A tryptophan, set in a β-strand amid mostly hydrophobic neighbours, is the most distinctive residue of this site on the cupin type-2 domain-containing protein of Renibacterium salmoninarum. The binder is a miniprotein of 63 residues. Every structure and binding outcome described here is predicted by computation rather than measured.

Target sequence: MTIMRSKLTPHNAPPLHVHSNEDEFWVVLSGKVRFWVGGDSLETCTTHDAGPGAVVYGPRGVAHTFDTVTENSEVLIGNTPGGIEGYFTGLGAQEERRDEEHLDFSGQFGITIIGPAPDLHA

Starting binder: GEFEVLPNGGKLGEEPTIEDAREALRVLDAFERRHPNLSPDIREFFRIAKEINEERLRELLAQ

In silico complex, binder last:
């Protein structure tokens, strides 16, 4: 299992996505977080707002994303099985990919992007 | 699989309070009771979450 303590800030939500390889768990530590769940677009998702102490379970194969409602939030995020930390490390070092071999960085980790990132602070 | 959210008893805010830390511990315990067969690594995740909230509670009570 990969466990991350993450600060959520405006304009930095992940896109709507699906994990093929991991179940995901969240515990909200501070602030208020909105989760989008189960749709094929942000508009078709069910939404849940979660404050400190909320527990969220996201099984693999279910589309989701999340964004801070408040100026900032903090969450504990767990992914099981582990190995997804290479995805986040690679995003930080990501270079622009332009070649026609079409290697999707997210797809190398079993993450399929299916919609845009929400932005509650736009 | 089924997406599940156990809310914090309706309290929503930016800064954690003593009540937020206590509610978090109650919600974490409730989740584990509803899922008695969690794998060891998922149990470790919830142990860490409880530890963070326990430390937060101690810090808030010491103020």
């Amino acid at each position: 299992m990969t466990i991350m303590r993450s600060k959520l800030t405006p304009h930095n939500a992940p896109p709507l996505h699906v994990h093929s390889n991991e179940d995901e768990f969240w515990v909200v530590l501070s602030g208020k977080v909105r989760f989008w769940v189960g749709g094929d677009s942000l508009e078709t998702c069910t939404t849940h707002d979660a404050g400190p102490g909320a527990v969220v379970y996201g099984p693999r194969g279910v589309a989701h994303t999340f964004d801070t409602v408040t100026e900032n939030s903090e969450v504990l995020i767990g992914n099981t099985p582990g190995g997804i930390e290479g995805y986040f490390t690679g995003l930080g070092a990501q270079e622009e990919r332009r070649d026609e071999e079409h290697l999707d960085f997210s797809g190398q980790f079993g993450i399929t992007i299916i919609g845009p990132a929400p932005d509650l602070h736009a | 699989g089924e997406f599940e959210v156990l809310p914090n008893g309706g309290k929503l805010g930016e800064e954690p309070t003593i009540e937020d830390a206590r509610e978090a511990l109650r919600v974490l315990d409730a989740f584990e009771r509803r899922h008695p067969n969690l794998s060891p690594d998922i149990r470790e995740f919830f142990r860490i979450a409880k530890e963070i909230n326990e430390e937060r509670l101690r810090e808030l009570l010491a103020q």

At the start, binder Phe3 lies against that tryptophan, target Trp26. The binder's first strand pairs with the backbone of target Val55 and Tyr57, while its two helices cover a patch that includes target Phe25, Val27 and Leu76. Each round makes one mutation in the best design so far, the incumbent, and compares the two.

## Round 1: position 46

Mutating phenylalanine 46 to glutamine, in the binder's second helix, gives a far poorer predicted binder. The original ring rests on target Phe25, Val27 and Val55, whereas the variant cannot be placed on the target with confidence. A polar amide is probably a poor cover for this hydrophobic patch. The starting design remains the incumbent.

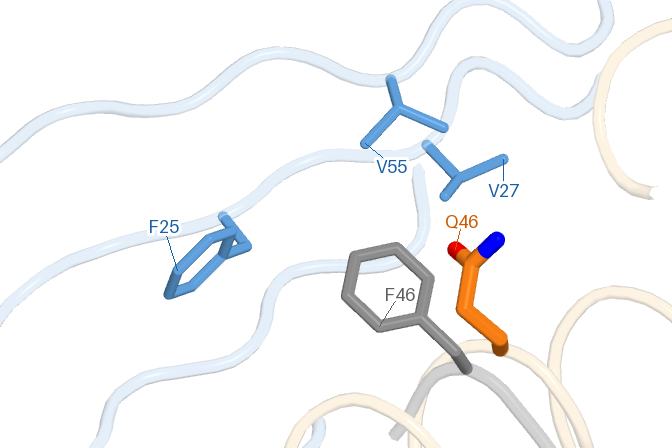
Phenylalanine 46 to glutamine, with the old side chain gray, the new one orange, and target Phe25, Val27 and Val55 blue. Only one of the repeated predictions is pictured each time, with dashes for its possible hydrogen bonds; some don't hold up in repeat predictions, and the text doesn't count them.

## Round 2: position 45

With phenylalanine 45 to methionine, in the same helix, the modelled interaction gets far stronger. Methionine keeps the ring's contacts with target Ile3, Phe25 to Val27 and Leu76 to Gly78, giving up only Met1.

The binder also shifts. Its Phe3 reaches target Phe35, its Leu6 meets Val55 and its Asp41 meets Ile3, while its Asn8 loses a hydrogen bond and its Pro16 and Ala24 lose contacts. A flexible hydrophobic chain may let the helix settle against the target strands more comfortably than a rigid ring does. This variant becomes the incumbent.

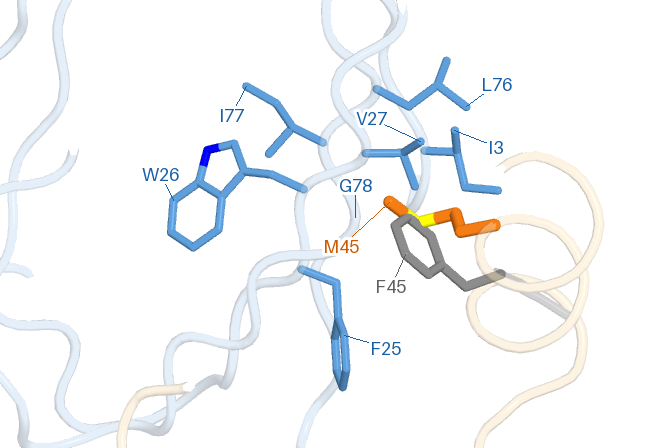
Phenylalanine 45 to methionine, among target Ile3, Phe25 to Val27 and Leu76 to Gly78.

## Round 3: position 3

Changing phenylalanine 3 to methionine, in the binder's N-terminal loop, ranks far worse. Methionine still reaches target Trp26, Val37, Gly58 and His64, but loses Phe35, Val56, Tyr57, Pro59 and Val62. The slimmer chain apparently cannot fill this pocket as the phenyl ring does, and Phe3 stays.

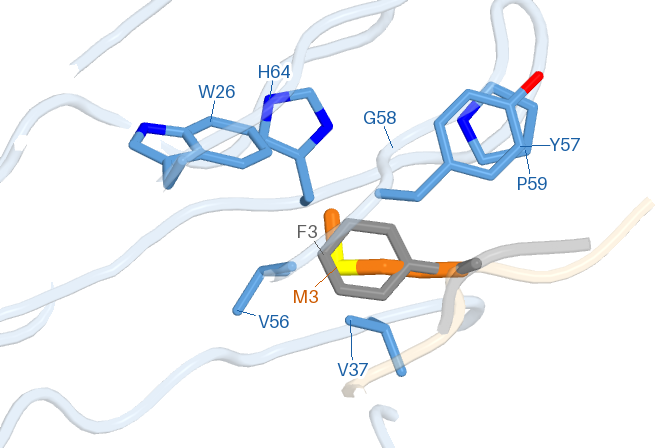
Phenylalanine 3 to methionine, with target residues including Trp26, Val37, Gly58 and His64.

## Round 4: position 39

Serine 39 to alanine, in the loop before the second helix, ranks worse and is discarded. Serine only grazes target Thr80, while alanine forms a backbone hydrogen bond with target Ile84. Nearby binder residues gain contacts too, although binder Ala49 leaves target Val27. The contacts do not readily explain the decline; one possibility is that the serine hydroxyl caps the start of the helix.

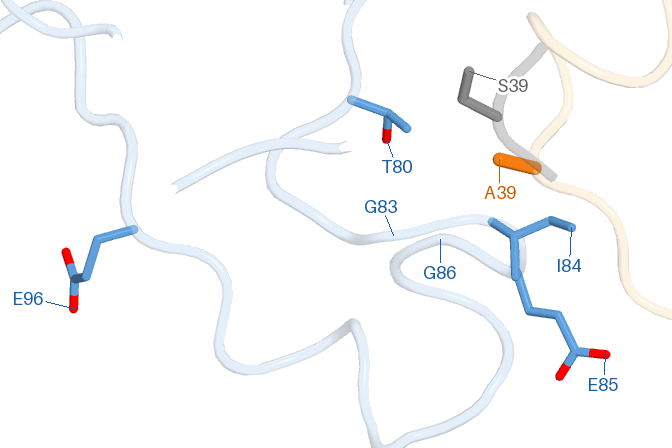
Serine 39 to alanine, near target Thr80, Ile84 and Glu85.

## Round 5: position 52

The ranking is about the same after isoleucine 52 to methionine, in the second helix. Both side chains lie against target Leu29, Pro52 and Gly53, which suggests that this spot accepts either hydrophobic shape. The incumbent keeps isoleucine.

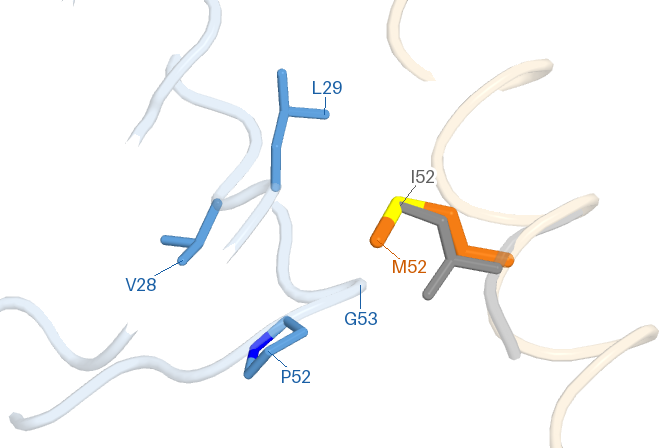
Isoleucine 52 to methionine, beside target Val28, Leu29, Pro52 and Gly53.

## Round 6: position 1

Glycine 1 to valine, at the binder's N-terminus, makes the modelled interaction far weaker. Glycine brushes target Pro59 and Val62, but valine finds no lasting partner. The binder moves, its Phe3 losing target Val62 and its Glu4 and Phe31 losing their packing against target Tyr57. A branched side chain may be hard to accommodate so near the Phe3 pocket, and glycine is retained.

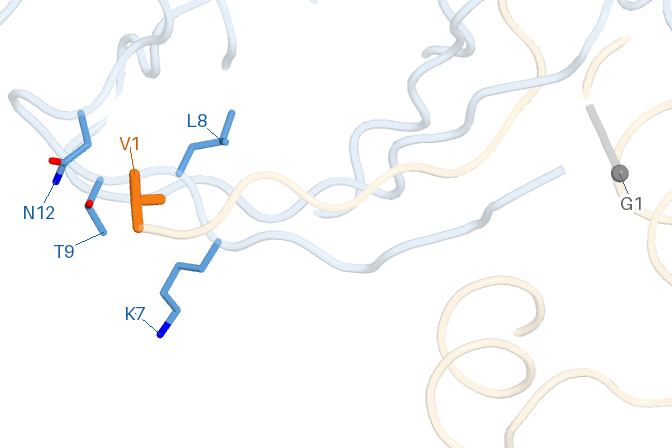
Glycine 1 to valine, with the old binder laid onto the new pose near target Lys7, Leu8, Thr9 and Asn12.

## Round 7: position 41

A far poorer predicted binder results from aspartate 41 to proline, early in the second helix. The residue exchanges contact with target Ile3 for Met1, and binder Glu4 no longer packs against target Tyr57. These modest changes hardly explain so large a drop. Proline may constrain the backbone unfavourably, or the helix may miss a negative charge near its N-terminus. Aspartate stays.

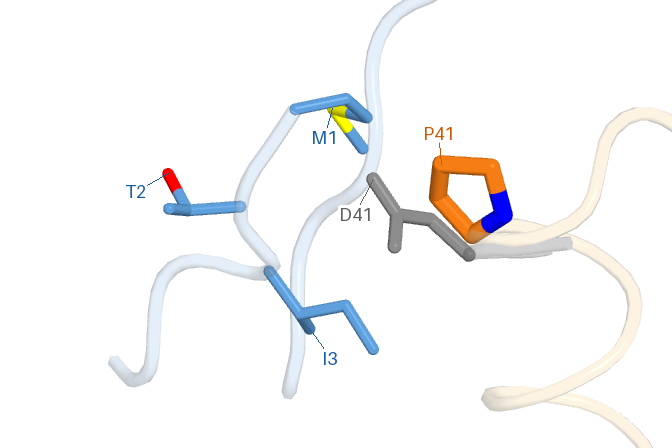
Aspartate 41 to proline, beside target Met1, Thr2 and Ile3.

## Round 8: position 9

Glycine 9 to asparagine, in the loop after the first strand, ranks far worse and is dropped. Glycine makes only glancing contact with target Asp49, yet the variant has no reliable binding arrangement. The loop plausibly depends on glycine's small size or its unusual freedom of backbone angles.

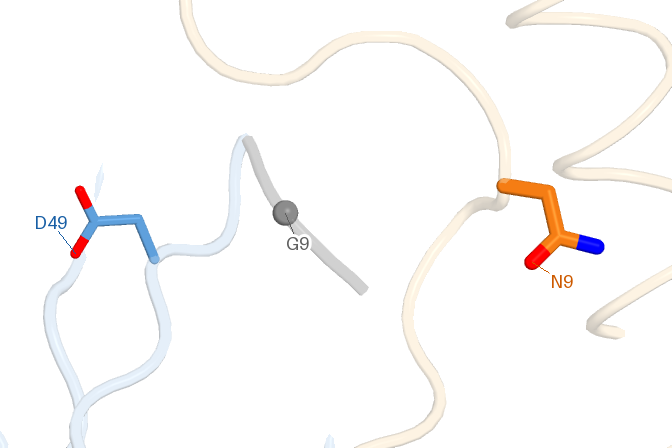
Glycine 9 to asparagine, with the variant laid onto the earlier pose beside target Asp49.

## Round 9: position 3

The modelled interaction gets far weaker with phenylalanine 3 to histidine. The phenyl ring is surrounded by target residues including Trp26, Phe35, Val37, Val56 and Val62; with histidine, the binder's placement becomes uncertain. Although aromatic, histidine is probably too small and polar for this pocket. The incumbent stands.

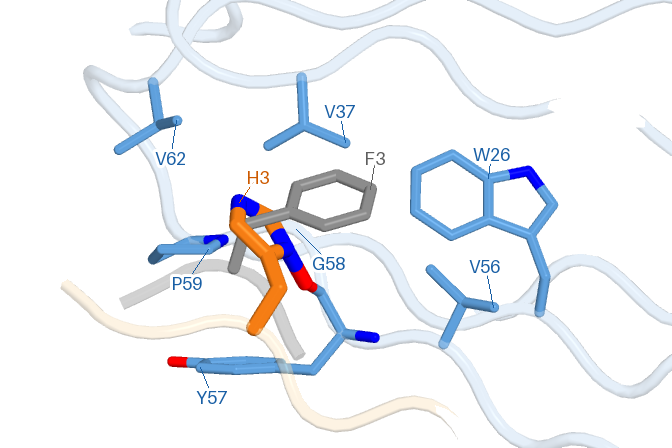
Phenylalanine 3 to histidine, with target residues including Trp26, Val37, Val56 and Val62.

## Round 10: position 42

Isoleucine 42 to methionine, in the second helix, yields a far poorer predicted binder. Isoleucine sits against target Phe25, Gly78 and Thr80, and no dependable complex emerges for the variant. Since both residues are hydrophobic, the compact, branched shape seems to matter here. Isoleucine is kept.

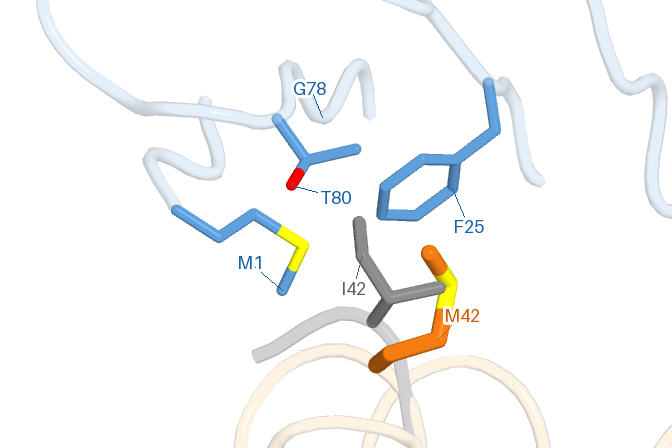
Isoleucine 42 to methionine, near target Met1, Phe25, Gly78 and Thr80.

## Round 11: position 49

Further along that helix, alanine 49 to leucine ranks far worse and is rejected. Alanine's methyl group touches target Val27, while the leucine variant finds no convincing position on the target. The helix probably runs too close to the target here to admit a large side chain.

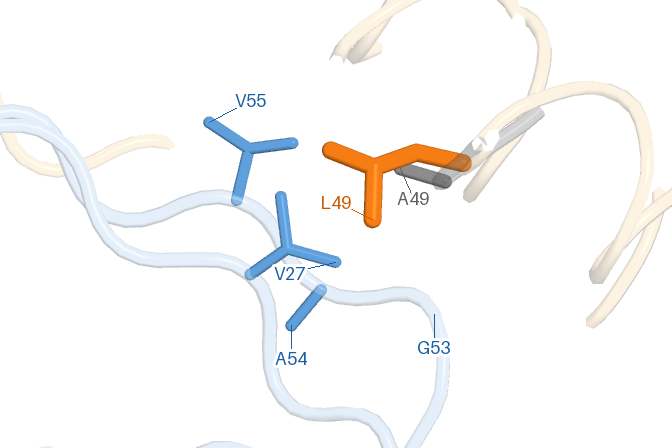
Alanine 49 to leucine, with the variant laid onto the earlier pose against target Val27, Gly53, Ala54 and Val55.

## Round 12: position 16

Proline 16 to isoleucine, in the loop before the first helix, gives a better predicted binder. Neither residue holds a steady contact with the target, so the effect appears to be indirect. Binder Val5 gains target Ala50, and binder Asn8 now lies against target His48 and hydrogen bonds to the Asp49 backbone. Meanwhile, binder Ala49 eases off target Val27, and binder Arg56 loses a hydrogen bond to the backbone of target Pro52.

Removing proline's constraint may let the preceding strand and loop fit more closely. The variant, carrying Ile16 and Met45, becomes the incumbent.

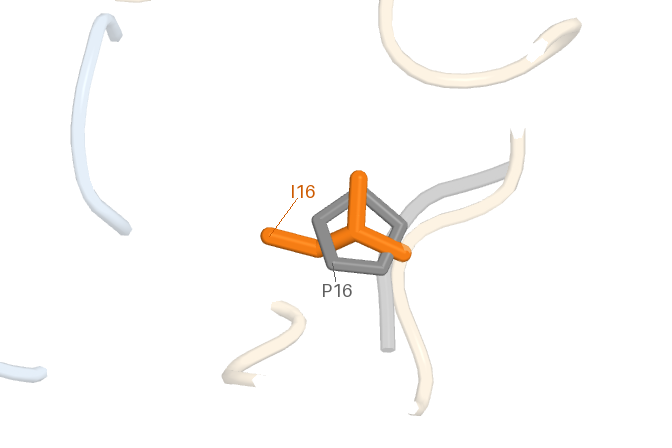
Proline 16 to isoleucine, with no target residue close enough to be drawn.

## Round 13: position 4

After glutamate 4 to tyrosine, in the first strand, the modelled interaction is far weaker. Both residues pair with the backbone of target Tyr57 and pack against it, so the local contacts offer no explanation. Elsewhere, binder Phe3 trades target Val62 for Tyr57, and binder Asn8 loses its packing with target His48 and its bond to Asp49. The bulky ring may unsettle the whole segment. Glutamate remains.

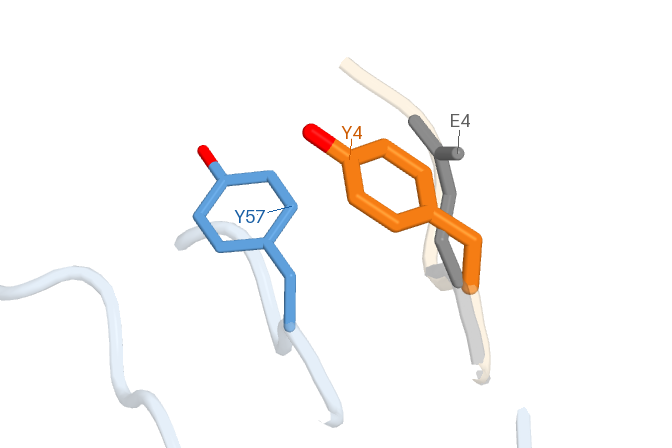
Glutamate 4 to tyrosine, beside target Tyr57.

## Round 14: position 3

Phenylalanine 3 to isoleucine ranks far worse. Of the target pocket, isoleucine reaches only Val37 and Gly58, and binder Val5 and Asn8 lose their respective contacts with target Ala50 and His48. A short, branched chain seems unable to reach as deeply as the ring, despite being hydrophobic. The incumbent is unchanged.

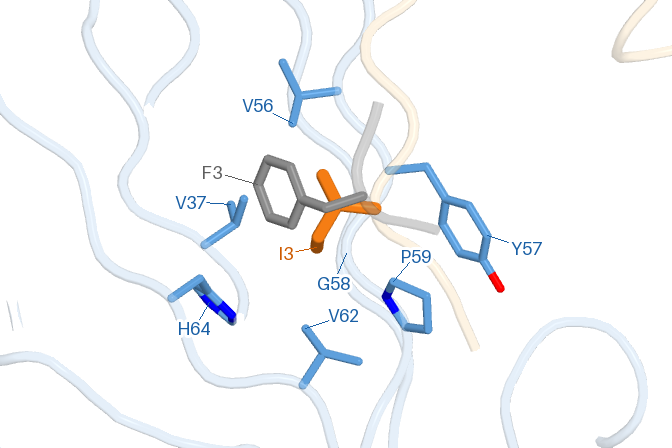
Phenylalanine 3 to isoleucine, with target residues including Val37, Val56, Gly58 and His64.

## Round 15: position 3

Phenylalanine 3 to histidine, now tried alongside Ile16, again makes a far poorer predicted binder and is set aside. This time the complex can be modelled: histidine touches target Val37 and hydrogen bonds to target His48, abandoning the rest of the pocket, while binder Asn8 loses its own hold on His48. The new polar contact apparently cannot repay the lost hydrophobic packing.

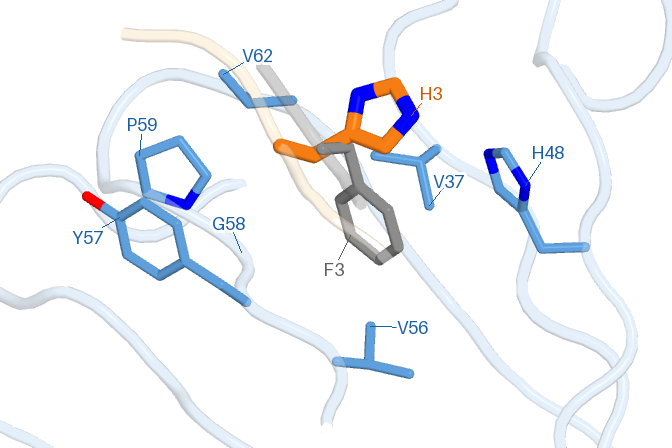
Phenylalanine 3 to histidine, with target residues including Val37, His48 and Val56.

## Round 16: position 49

With alanine 49 to histidine, the design ranks far worse. In the incumbent, alanine just skims target Val27, Gly53 and Val55, and the histidine variant has no trustworthy pose. As with leucine, crowding is the likely cause, so light contact need not mean spare room. Alanine stays.

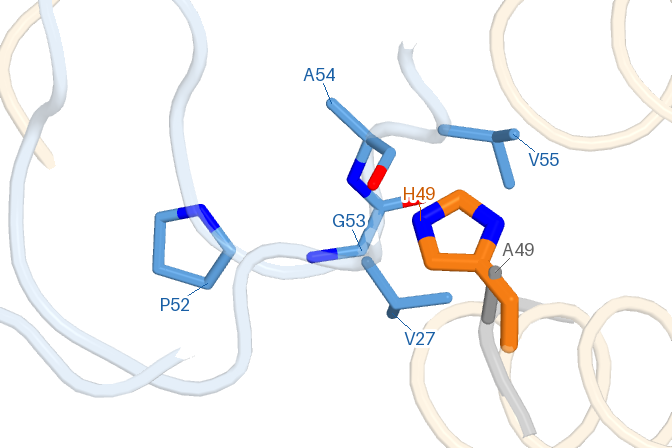
Alanine 49 to histidine, with the variant laid onto the earlier pose near target Val27 and Pro52 to Val55.

## Round 17: position 8

Asparagine 8 to serine, in the loop after the first strand, leaves the modelled interaction essentially unchanged. Asparagine hydrogen bonds to target His48 and the Asp49 backbone, whereas serine scarcely meets Asp49. Those bonds may contribute little, as is common where water competes for them, which also cautions against crediting them for the gain in round 12. Asparagine is retained.

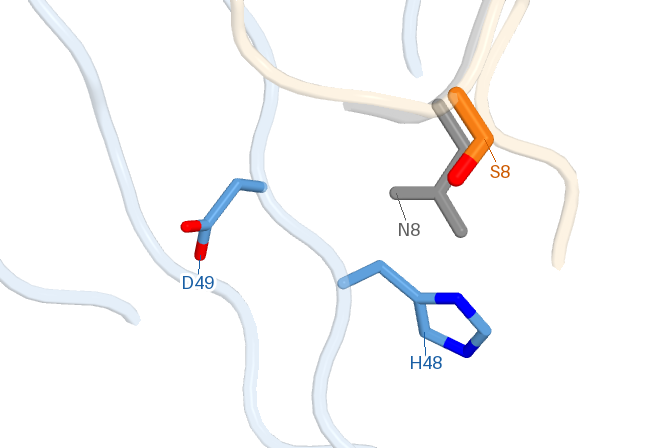
Asparagine 8 to serine, beside target His48 and Asp49.

## Round 18: position 3

Phenylalanine 3 to tyrosine greatly weakens the modelled interaction. Tyrosine keeps most of the pocket contacts, losing target Phe35 and adding Tyr57, but binder Val5 and Asn8 come away from target Ala50 and His48. The extra hydroxyl may be too bulky or too polar for the pocket, displacing the adjoining strand. Phenylalanine stays.

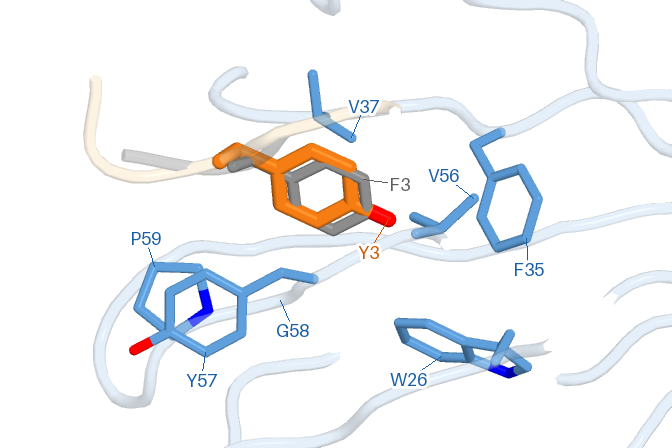
Phenylalanine 3 to tyrosine, with target residues including Trp26, Phe35, Val37 and Tyr57.

## Round 19: position 48

Isoleucine 48 to valine, in the second helix, ranks about level with the incumbent and is not adopted. Either side chain rests against target Leu76, so isoleucine's additional carbon appears to add little.

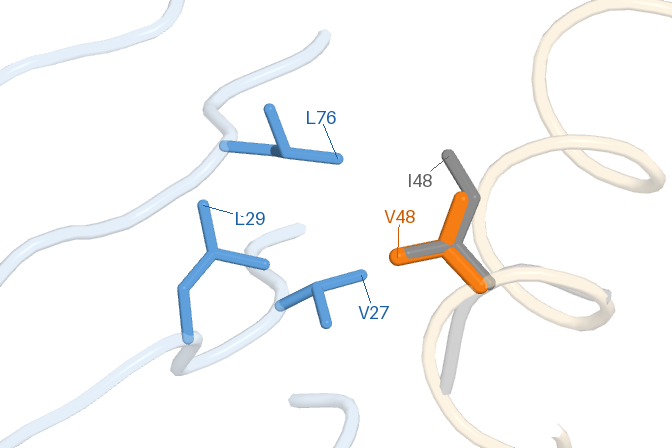
Isoleucine 48 to valine, near target Val27, Leu29 and Leu76.

## What the target wants

The best design is the incumbent from round 12, combining phenylalanine 45 to methionine with proline 16 to isoleucine. It ranks far better than the start, and its interface is predicted with confidence.

Final binder: GEFEVLPNGGKLGEEITIEDAREALRVLDAFERRHPNLSPDIREMFRIAKEINEERLRELLAQ

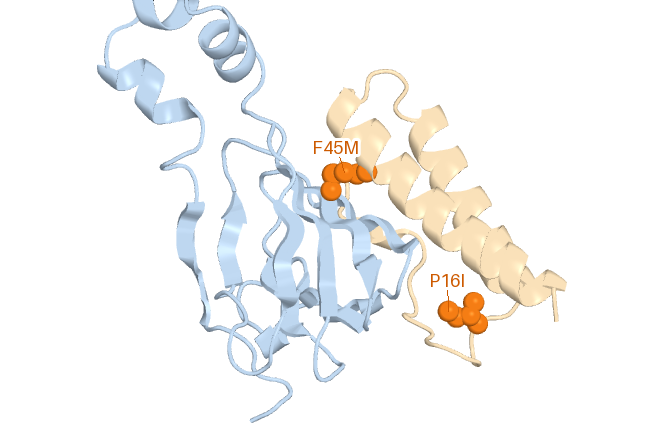
The final complex, with the target pale blue, the binder pale orange and the side chains that differ from the start shown as orange spheres.

The predictions favor a binder that pairs a strand with the target and anchors it with a phenyl ring. Binder Glu4 and Leu6 form backbone hydrogen bonds with target Tyr57 and Val55, and binder Gly9 and Gly10 do so with target Asp49. Binder Phe3 fills the pocket lined by target Trp26, Phe35, Val37 and Val56, where methionine, isoleucine, histidine and even tyrosine all rank far worse.

On the patch around target Phe25, Val27, Val55 and Leu76, they favor hydrophobic side chains of particular shapes along the binder's second helix: branched isoleucine at 42, flexible methionine at 45, phenylalanine at 46 and small alanine at 49. There is more latitude at 48, which accepts valine, and at 52, which accepts methionine. In the binder's loops, serine can replace Asn8, and isoleucine is preferred to proline at 16 without steadily touching the target.

The predictions argue against a polar amide at binder position 46, bulk at 49, proline at 41, tyrosine at 4 and alanine at 39. They also favor keeping glycine at 1 and 9, where the larger residues tried rank far worse even though the glycines they replace make little contact.